A lone histidine marked the site considered here, a mostly helical surface of aliphatic, small polar and basic residues on an anti-sigma factor antagonist from Deferribacterales. The binder was a nanobody of 113 residues.

Target sequence: MWEYKNEGGITTVITPPKSINYDTLEDFRKLVRELAESGCVKAVINMNRTIYIDSSGLGTLVKAAADLRHSGGDLRLAAVSPGITDILRITSLHKVLKVYKDTESALKSYG

Starting nanobody: QVQLQESGGGLVQPGGSLRLSCAASGTDFDLLYMGWYRQAPGKERELVASIIDDEYIDYAESVEGRFTISRDNVKNTLYLQMNSLKPEDTAMYYCRDILRDSWGQGTQVTVSS

Modelled complex:
């Protein structure tokens, strides 16, 4: 289950489930769409409980980041596991997704 | 399932230009992360250029400044404009959907006088 909490103003922390895969991504897409429509365009994805992500999940995170950037915001990752960090590096997605050690650091990055 | 078909290869003289196309079909989803690869006989496939969402573009050092990757989302087509071609650019060129690990069949580019 995708959890989220508004952190004031236009910033939201989103916490994915243990596995990010095709079956759970529609809920996330709806959430991102709702956040963009309400002007909450600064997102942090707290990956501290996530141990698996497939290609659909990676594509969806990148598309969400692009959409939020187009709206003047961003999507930034926090607490990414070493395994998923390696996947981001191998796919070169670390060049397009900003990654932070923890949620606090990612929130501070917005200013 | 995405299906990729390359075209636009051929024989060209050194210094010439070619434009490769990769038509995508049979898919319900966008082509977010695409790339062009090439393979000379007896060598490994190497990345030539990649593009994410029309904005995040990367080139192999050997082709930077000479090749341009782009795409047309209305036509679901990926392009590679190749200028100032050299004999060492001779290879089979492949289009790839990187996240889905799907490849086209390739198009031959031969640069020779």
């Amino acid at each position: 289950m995708w959890e989220y909490k508004n952190e004031g103003g236009i910033t939201t922390v989103i916490t994915p489930p243990k596995s990010i895969n095709y079956d759970t991504l529609e809920d996330f897409r709806k959430l991102v769409r709702e956040l963009a429509e309400s002007g909450c365009v600064k997102a942090v994805i707290n990956m501290n409980r996530t141990i698996y992500i497939d290609s659909s999940g990676l594509g969806t995170l990148v598309k969400a980041a692009a959409d939020l950037r187009h709206s003047g915001g961003d999507l930034r990752l926090a607490a990414v596991s070493p395994g998923i960090t390696d996947i981001l590096r191998i796919t070169s997605l670390h060049k397009v997704l900003k990654v932070y050690k923890d949620t606090e650091s990612a929130l501070k990055s917005y200013g | 399932q995405v299906q990729l078909q390359e075209s636009g290869g051929g024989l060209v003289q050194p210094g010439g230009s070619l434009r490769l196309s990769c038509a995508a079909s049979g898919t319900d989803f966008d082509l977010l992360y695409m790339g062009w690869y090439r393979q000379a006989p007896g060598k490994e496939r190497e990345l030539v250029a990649s593009i994410i969402d029309d904005e995040y573009i990367d080139y192999a050092e050997s082709v930077e400044g000479r090749f341009t990757i782009s795409r047309d989302n209305v036509k679901n087509t990926l392009y590679l404009q190749m200028n100032s071609l050299k004999p060492e650019d001779t290879a089979m060129y492949y289009c790839r959907d990187i996240l889905r690990d799907s490849w086209g069949q390739g198009t031959q580019v031969t640069v020779s006088s």

Nothing was measured in a laboratory; every structure and every effect was computed. Residues were numbered sequentially along each chain, not by an antibody scheme. At each step, swaps were made in the best nanobody so far, called the working design, and judged against it. The starting nanobody had no reliably modelled position on the target.

In step 1, the predicted binding call for Y56V in CDR2 with L99S in CDR3 was a loss. Both swaps reduced hydrophobic surface, but neither nanobody could be placed with confidence, so no contact explained the result.

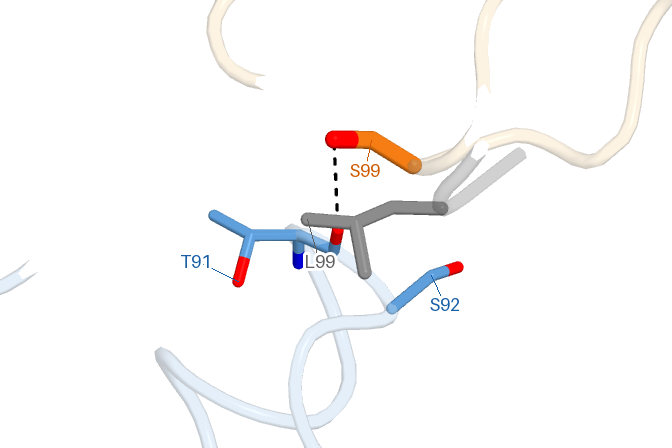
L99S near target Thr91 and Ser92, with the earlier binder laid onto the new pose (old side chain gray, new one orange, target residues blue). These views use one predicted model apiece and draw its polar contacts as dashes; the description keeps to bonds found in a majority of the models.

Step 2, Y33P in CDR1 with I52L in CDR2, was annotated as reducing predicted affinity. Proline restricts the backbone and leucine moves a side-chain branch point, but without a dependable pose neither could be tied to the loss.

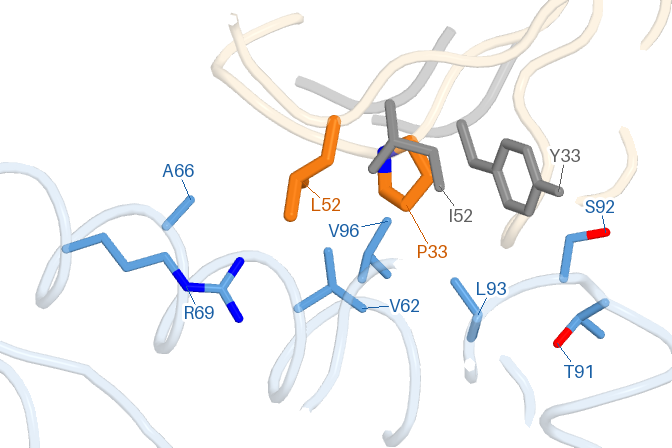
Y33P and I52L, with target residues including Val62, Ser92, Leu93 and Val96.

The computed effect of Y33L with I52W in step 3 was a reduction in binding. Exchanging an aromatic ring in CDR1 for one in CDR2 left the placement unresolved and the cause unknown.

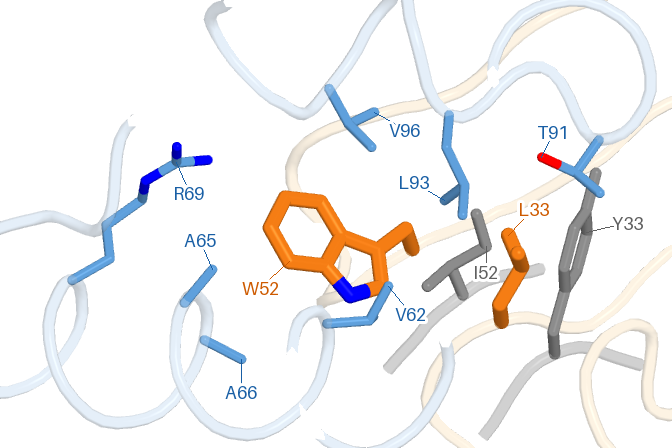
Y33L and I52W, with target residues including Val62, Ala66, Leu93 and Val96.

The D28N variant of step 4 was expected to bind about as well as the working design. Removing this negative charge from CDR1 produced no trustworthy pose, and the starting sequence was retained.

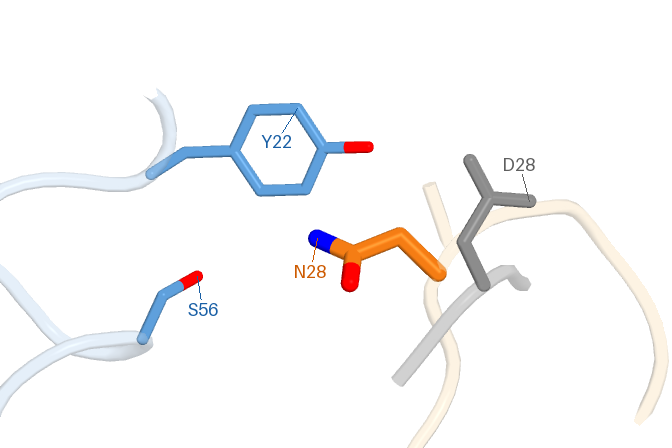
D28N near target Tyr22 and Ser56, with the earlier binder laid onto the new pose.

In step 5, the predicted call for L32V in CDR1 with D53W in CDR2 was a gain. The nanobody now took up a defined position, with its Val32 against target Gly59 and Val62 and its Trp53 against target Lys63. A glycine leaves room on a helix surface for a compact side chain such as valine, and an indole can lie along the aliphatic stem of a lysine. Either fit may have contributed, since the swaps were not separated. Both entered the working design.

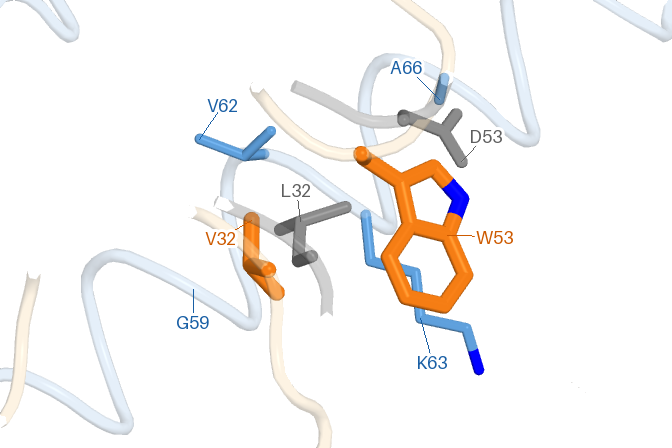
L32V and D53W beside target Gly59, Val62, Lys63 and Ala66.

Step 6, D54M with E55D in CDR2, was annotated as strongly reducing predicted affinity. Binder Asp54 had formed a hydrogen bond to target His70, while binder Glu55 had rested on target Ala66 and Val96 and formed a salt bridge with target Arg69. Methionine is a poor hydrogen-bond partner and aspartate has less reach than glutamate, so either swap might explain why the variant lacked a clear pose.

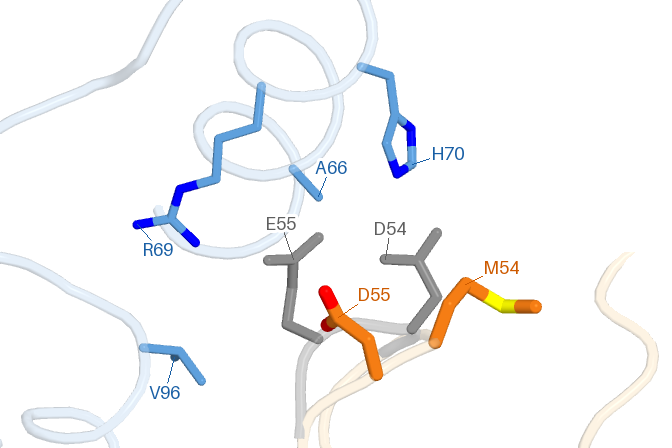
D54M and E55D laid onto the earlier design's pose, beside target Ala66, Arg69, His70 and Val96.

The modelled effect of V32P with D54S in step 7 was a large reduction in binding. Binder Val32 had touched target Gly59 and Val62, and binder Asp54 had bonded to target His70, but the variant could not be placed reliably. Proline may have distorted CDR1, or the short, neutral serine may have been an inadequate partner for the histidine.

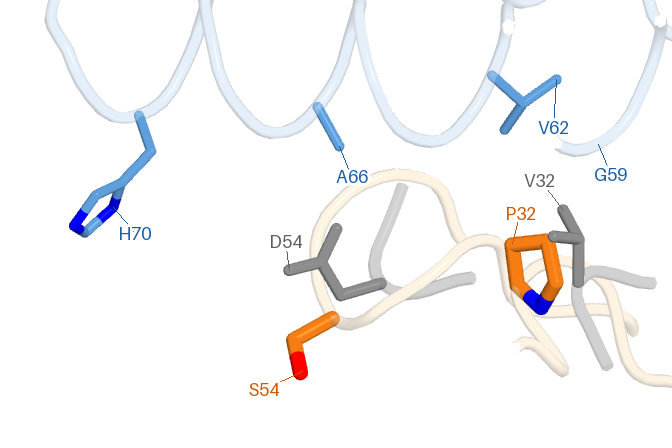
V32P and D54S with target Gly59, Val62, Ala66 and His70.

The variant of step 8, carrying I52L and D54P, was expected to bind far more weakly than the working design. Its placement was uncertain, whereas binder Ile52 had previously sat against target Leu93 and Val96. Leucine kept the hydrophobicity but changed the shape, and proline both removed the partner of target His70 and constrained CDR2. Their shares of the loss could not be distinguished.

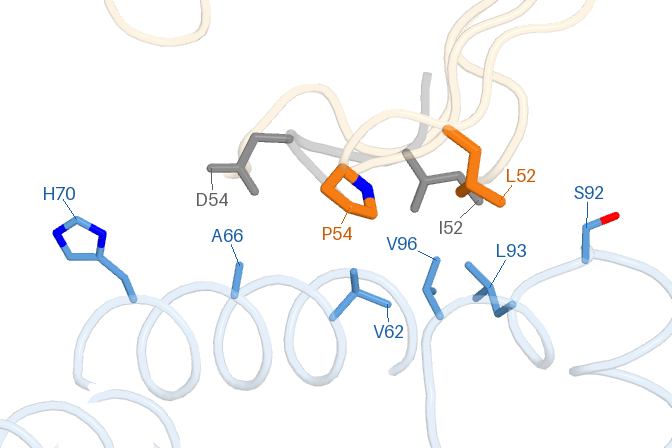
I52L and D54P, with target residues including His70, Leu93 and Val96.

In step 9, the predicted call for V32S with W53E was essentially no change. Binder Ser32 stayed against target Gly59 and Val62 and added a hydrogen bond to the glycine backbone. Binder Glu53 touched target Lys63, as tryptophan had, along with Val62 and Ala66. Elsewhere, binder Tyr33 moved from target Ser92 to Leu93 and bonded to the backbone of target Thr91, and binder Tyr56 gained a hydrogen bond to target Lys95. The added contacts perhaps offset the loss of hydrophobic surface. Neither swap was carried forward.

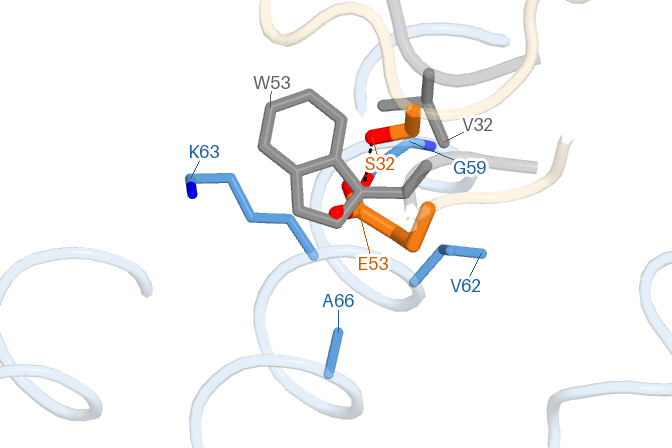
V32S and W53E beside target Gly59, Val62, Lys63 and Ala66.

Step 10, D30Y alone in CDR1, was annotated as sharply lowering predicted affinity. Binder Asp30 had formed a salt bridge with target Lys63, and the variant had no dependable pose. In this background, tyrosine apparently offered nothing to compensate for the lost charge pair.

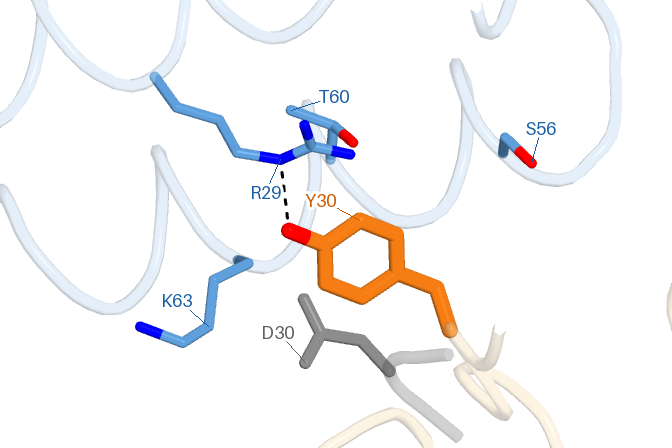
D30Y with target Arg29, Ser56, Thr60 and Lys63.

The computed effect of D30W with Y33S in step 11 was an improvement in binding. Binder Trp30 lay against target Lys63 in place of the salt bridge, which was therefore dispensable. Binder Tyr33 had touched target Ser92, whereas serine made no persistent contact. Binder Phe29 also gained contact with target Ser56, binder Leu99 reached target Leu93, and binder Tyr56 formed a hydrogen bond to target Lys95. The indole may have covered the lysine better than tyrosine could, or the smaller residue at binder position 33 may have let the loops settle. Both swaps joined the working design, with the credit unassigned.

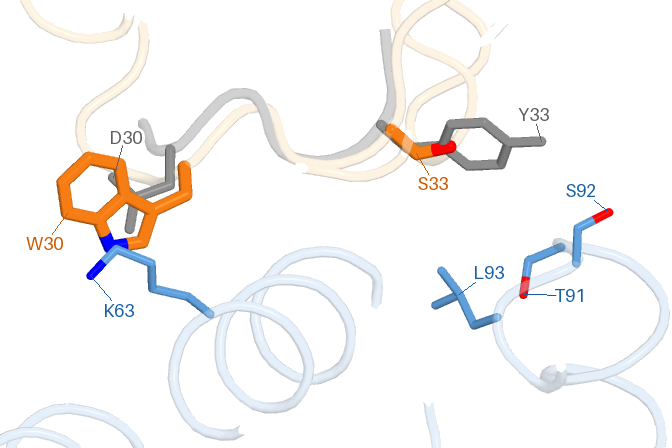
D30W and Y33S with target Lys63, Thr91, Ser92 and Leu93.

The variant of step 12, carrying F29L and D54N, was expected to bind much more weakly than the working design. Binder Phe29 in CDR1 had nestled against target Tyr22, Leu25 and Ser56, and binder Asp54 had bonded to target His70. Although both swaps were conservative, no reliable pose remained, suggesting that the aromatic ring, the carboxylate or both mattered.

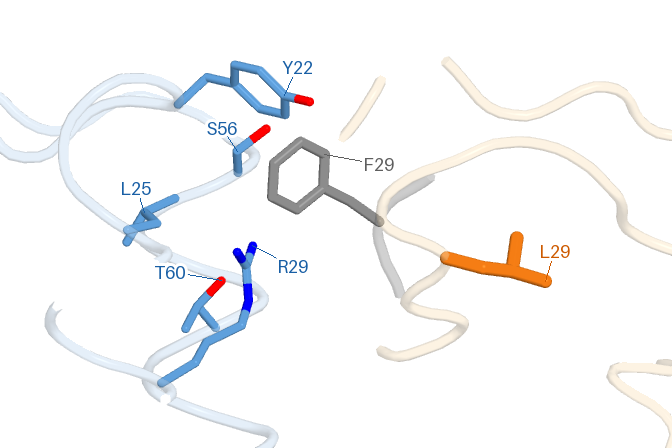
F29L with target Tyr22, Leu25, Arg29, Ser56 and Thr60.

In step 13, the predicted call for I52F with Y56G was a large loss. Binder Ile52 had fitted against target Ser92, Leu93 and Val96, and binder Tyr56 had both lain along target Lys95 and hydrogen-bonded to it. Phenylalanine may have been too bulky for the first patch, while glycine left no side chain for the second and probably loosened CDR2. The variant's position was unresolved.

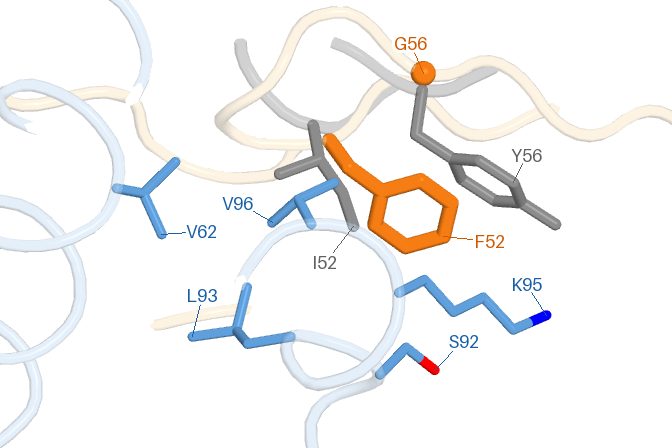
I52F and Y56G laid onto the earlier design's pose, near target Val62, Ser92, Leu93, Lys95 and Val96.

Step 14, Y56N with R100Y, was annotated as greatly reducing predicted affinity. Binder Arg100 in CDR3 had only grazed target Ser55 and Ser56, so removal of the tyrosine from target Lys95 offered the simpler explanation. With no credible pose for the variant, however, harm from the new CDR3 ring could not be excluded.

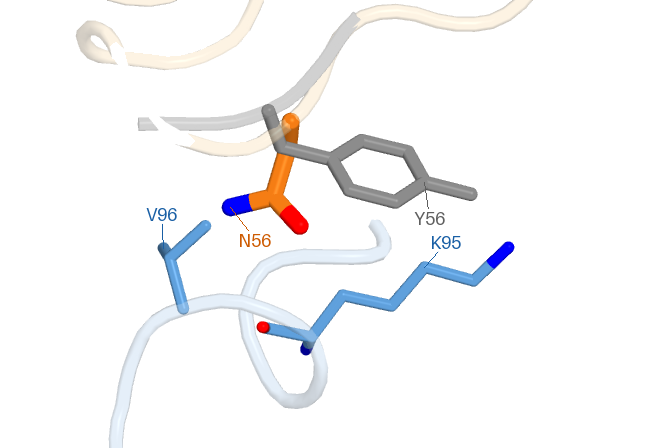
Y56N laid onto the earlier design's pose, beside target Lys95 and Val96.

The modelled effect of I52V with D54S in step 15 was a steep reduction in binding. Valine offered one carbon fewer to target Ser92, Leu93 and Val96, and serine removed the carboxylate that had engaged target His70. The variant could not be positioned with confidence, possibly because one or both side chains fell short of their partners.

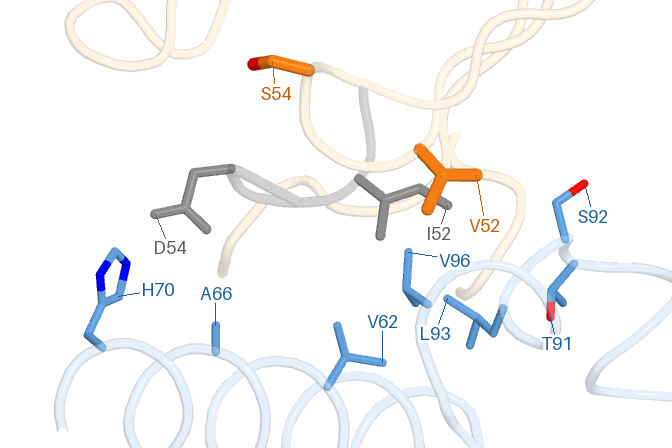
I52V and D54S, with target residues including His70, Ser92, Leu93 and Val96.

The variant of step 16, carrying F29A and V32D, was expected to bind far less well than the working design, and it adopted a different pose. Binder Ala29 made no lasting contact, whereas phenylalanine had met target Tyr22, Leu25 and Ser56. Binder Asp32 hydrogen-bonded to target Tyr52 instead of sitting on target Gly59 and Val62. Loss of the ring, or the cost of burying a charge where neutral serine had been tolerated, may have displaced CDR1.

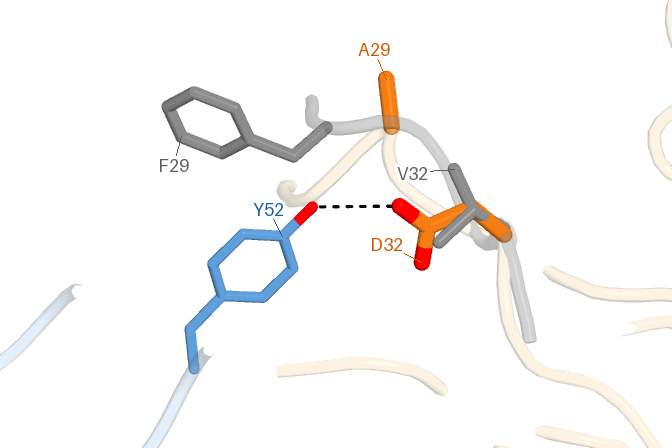
F29A and V32D with target Tyr52, the earlier binder being laid onto the new pose.

In step 17, the predicted call for W53L alone was a loss. Leucine lay against target Val62 and Val96 rather than Lys63. Binder Asp28 gained a salt bridge with target Arg29, but binder Phe29 left target Ser56, binder Ile52 left target Leu93, and binder Asp54 lost its hydrogen bond to target His70. Leucine seemed to favor the neighboring hydrophobic patch at the expense of the surrounding contacts. Tryptophan was retained.

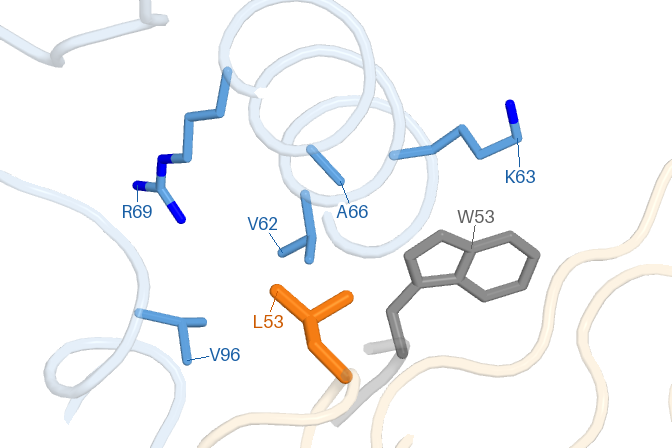
W53L with target Val62, Lys63, Ala66, Arg69 and Val96.

Step 18, E55L alone, was annotated as enhancing predicted affinity. Leucine kept the contacts that glutamate had made with target Ala66 and Val96 but gave up the salt bridge with target Arg69, and binder Phe29 lost touch with target Ser56. The alanine and valine presumably suited a nonpolar partner better, and a surface salt bridge often repays little of the cost of stripping water from its charges. The swap was added to the working design.

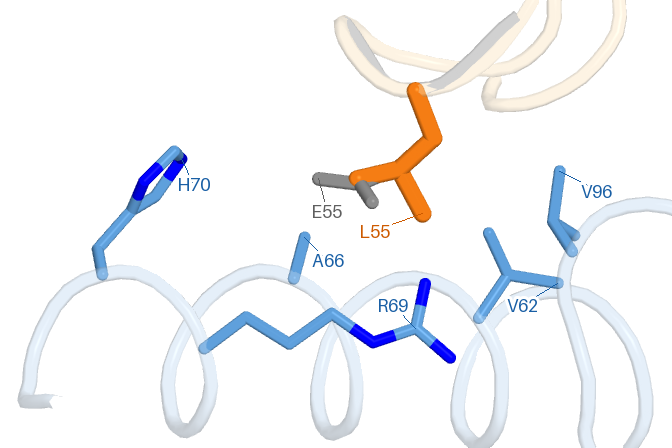
E55L with target Val62, Ala66, Arg69, His70 and Val96.

The computed effect of W30D with Y56R in step 19 was a large reduction in binding. In the working design, binder Trp30 now rested on target Arg29, and binder Tyr56 lay against target Lys95 and Val96 while hydrogen-bonding to the lysine. The variant had no reliable pose. Restoring aspartate removed a broad packing surface, and arginine may have been repelled by the lysine, but the two effects were not separated.

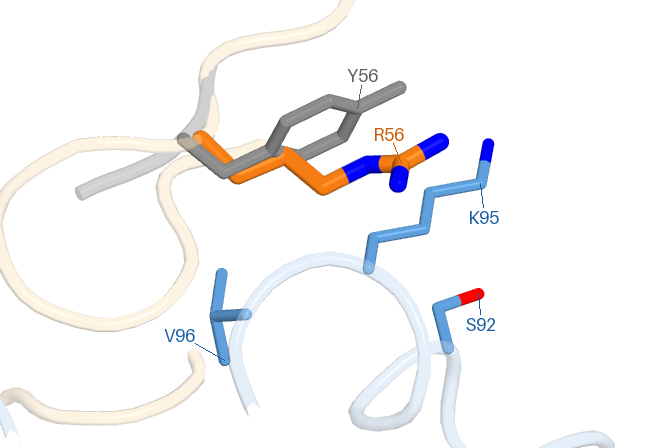
Y56R laid onto the earlier design's pose, near target Ser92, Lys95 and Val96.

The best design overall was that of step 18, carrying D30W, L32V, Y33S, D53W and E55L. It was predicted to bind far better than the starting nanobody, although confidence in its modelled interface was only moderate.

Final nanobody: QVQLQESGGGLVQPGGSLRLSCAASGTDFWLVSMGWYRQAPGKERELVASIIWDLYIDYAESVEGRFTISRDNVKNTLYLQMNSLKPEDTAMYYCRDILRDSWGQGTQVTVSS

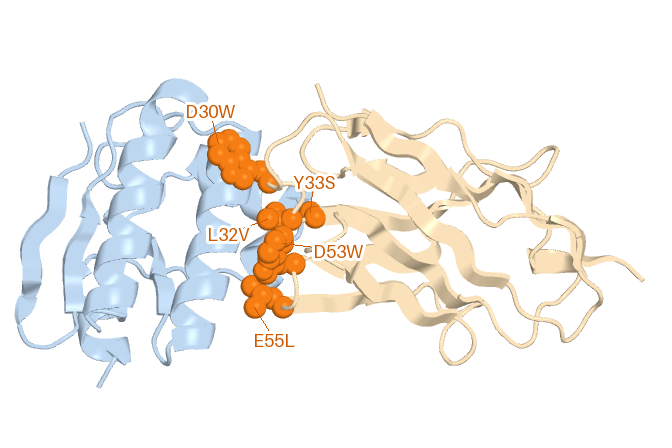
The whole final complex, with the target pale blue, the binder pale orange and the side chains that differ from the start as orange spheres.

Taken together, the predictions favored a binder that covered the target's nonpolar helix surfaces with aliphatic side chains. Binder Val32 met target Gly59 and Val62, binder Ile52 met target Leu93 and Val96, binder Leu55 met target Ala66 and Val96, and binder Leu99 met target Leu58, Thr91 and Leu93. Of these, only the preference for leucine over glutamate at position 55 was isolated. The target's basic residues Arg29, Lys63 and Lys95 were met by aromatic rings, from binder Trp30, Trp53 and Tyr56 respectively, while binder Asp54 supplied a hydrogen bond to target His70. Tryptophan outperformed leucine at binder position 53, although glutamate was tolerated there alongside Ser32, and Trp30 was tested only with a small serine at position 33.

The predictions disfavored tyrosine at binder position 30 in the one background tried. They also argued against shrinking binder Phe29, reshaping Ile52, replacing Asp54 or Tyr56, and putting proline or aspartate at position 32, although that evidence came entirely from paired swaps. On this target, they favored well-fitted aliphatic and aromatic packing, with the hydrogen bonds to its His70 and Lys95 preserved, over keeping every salt bridge.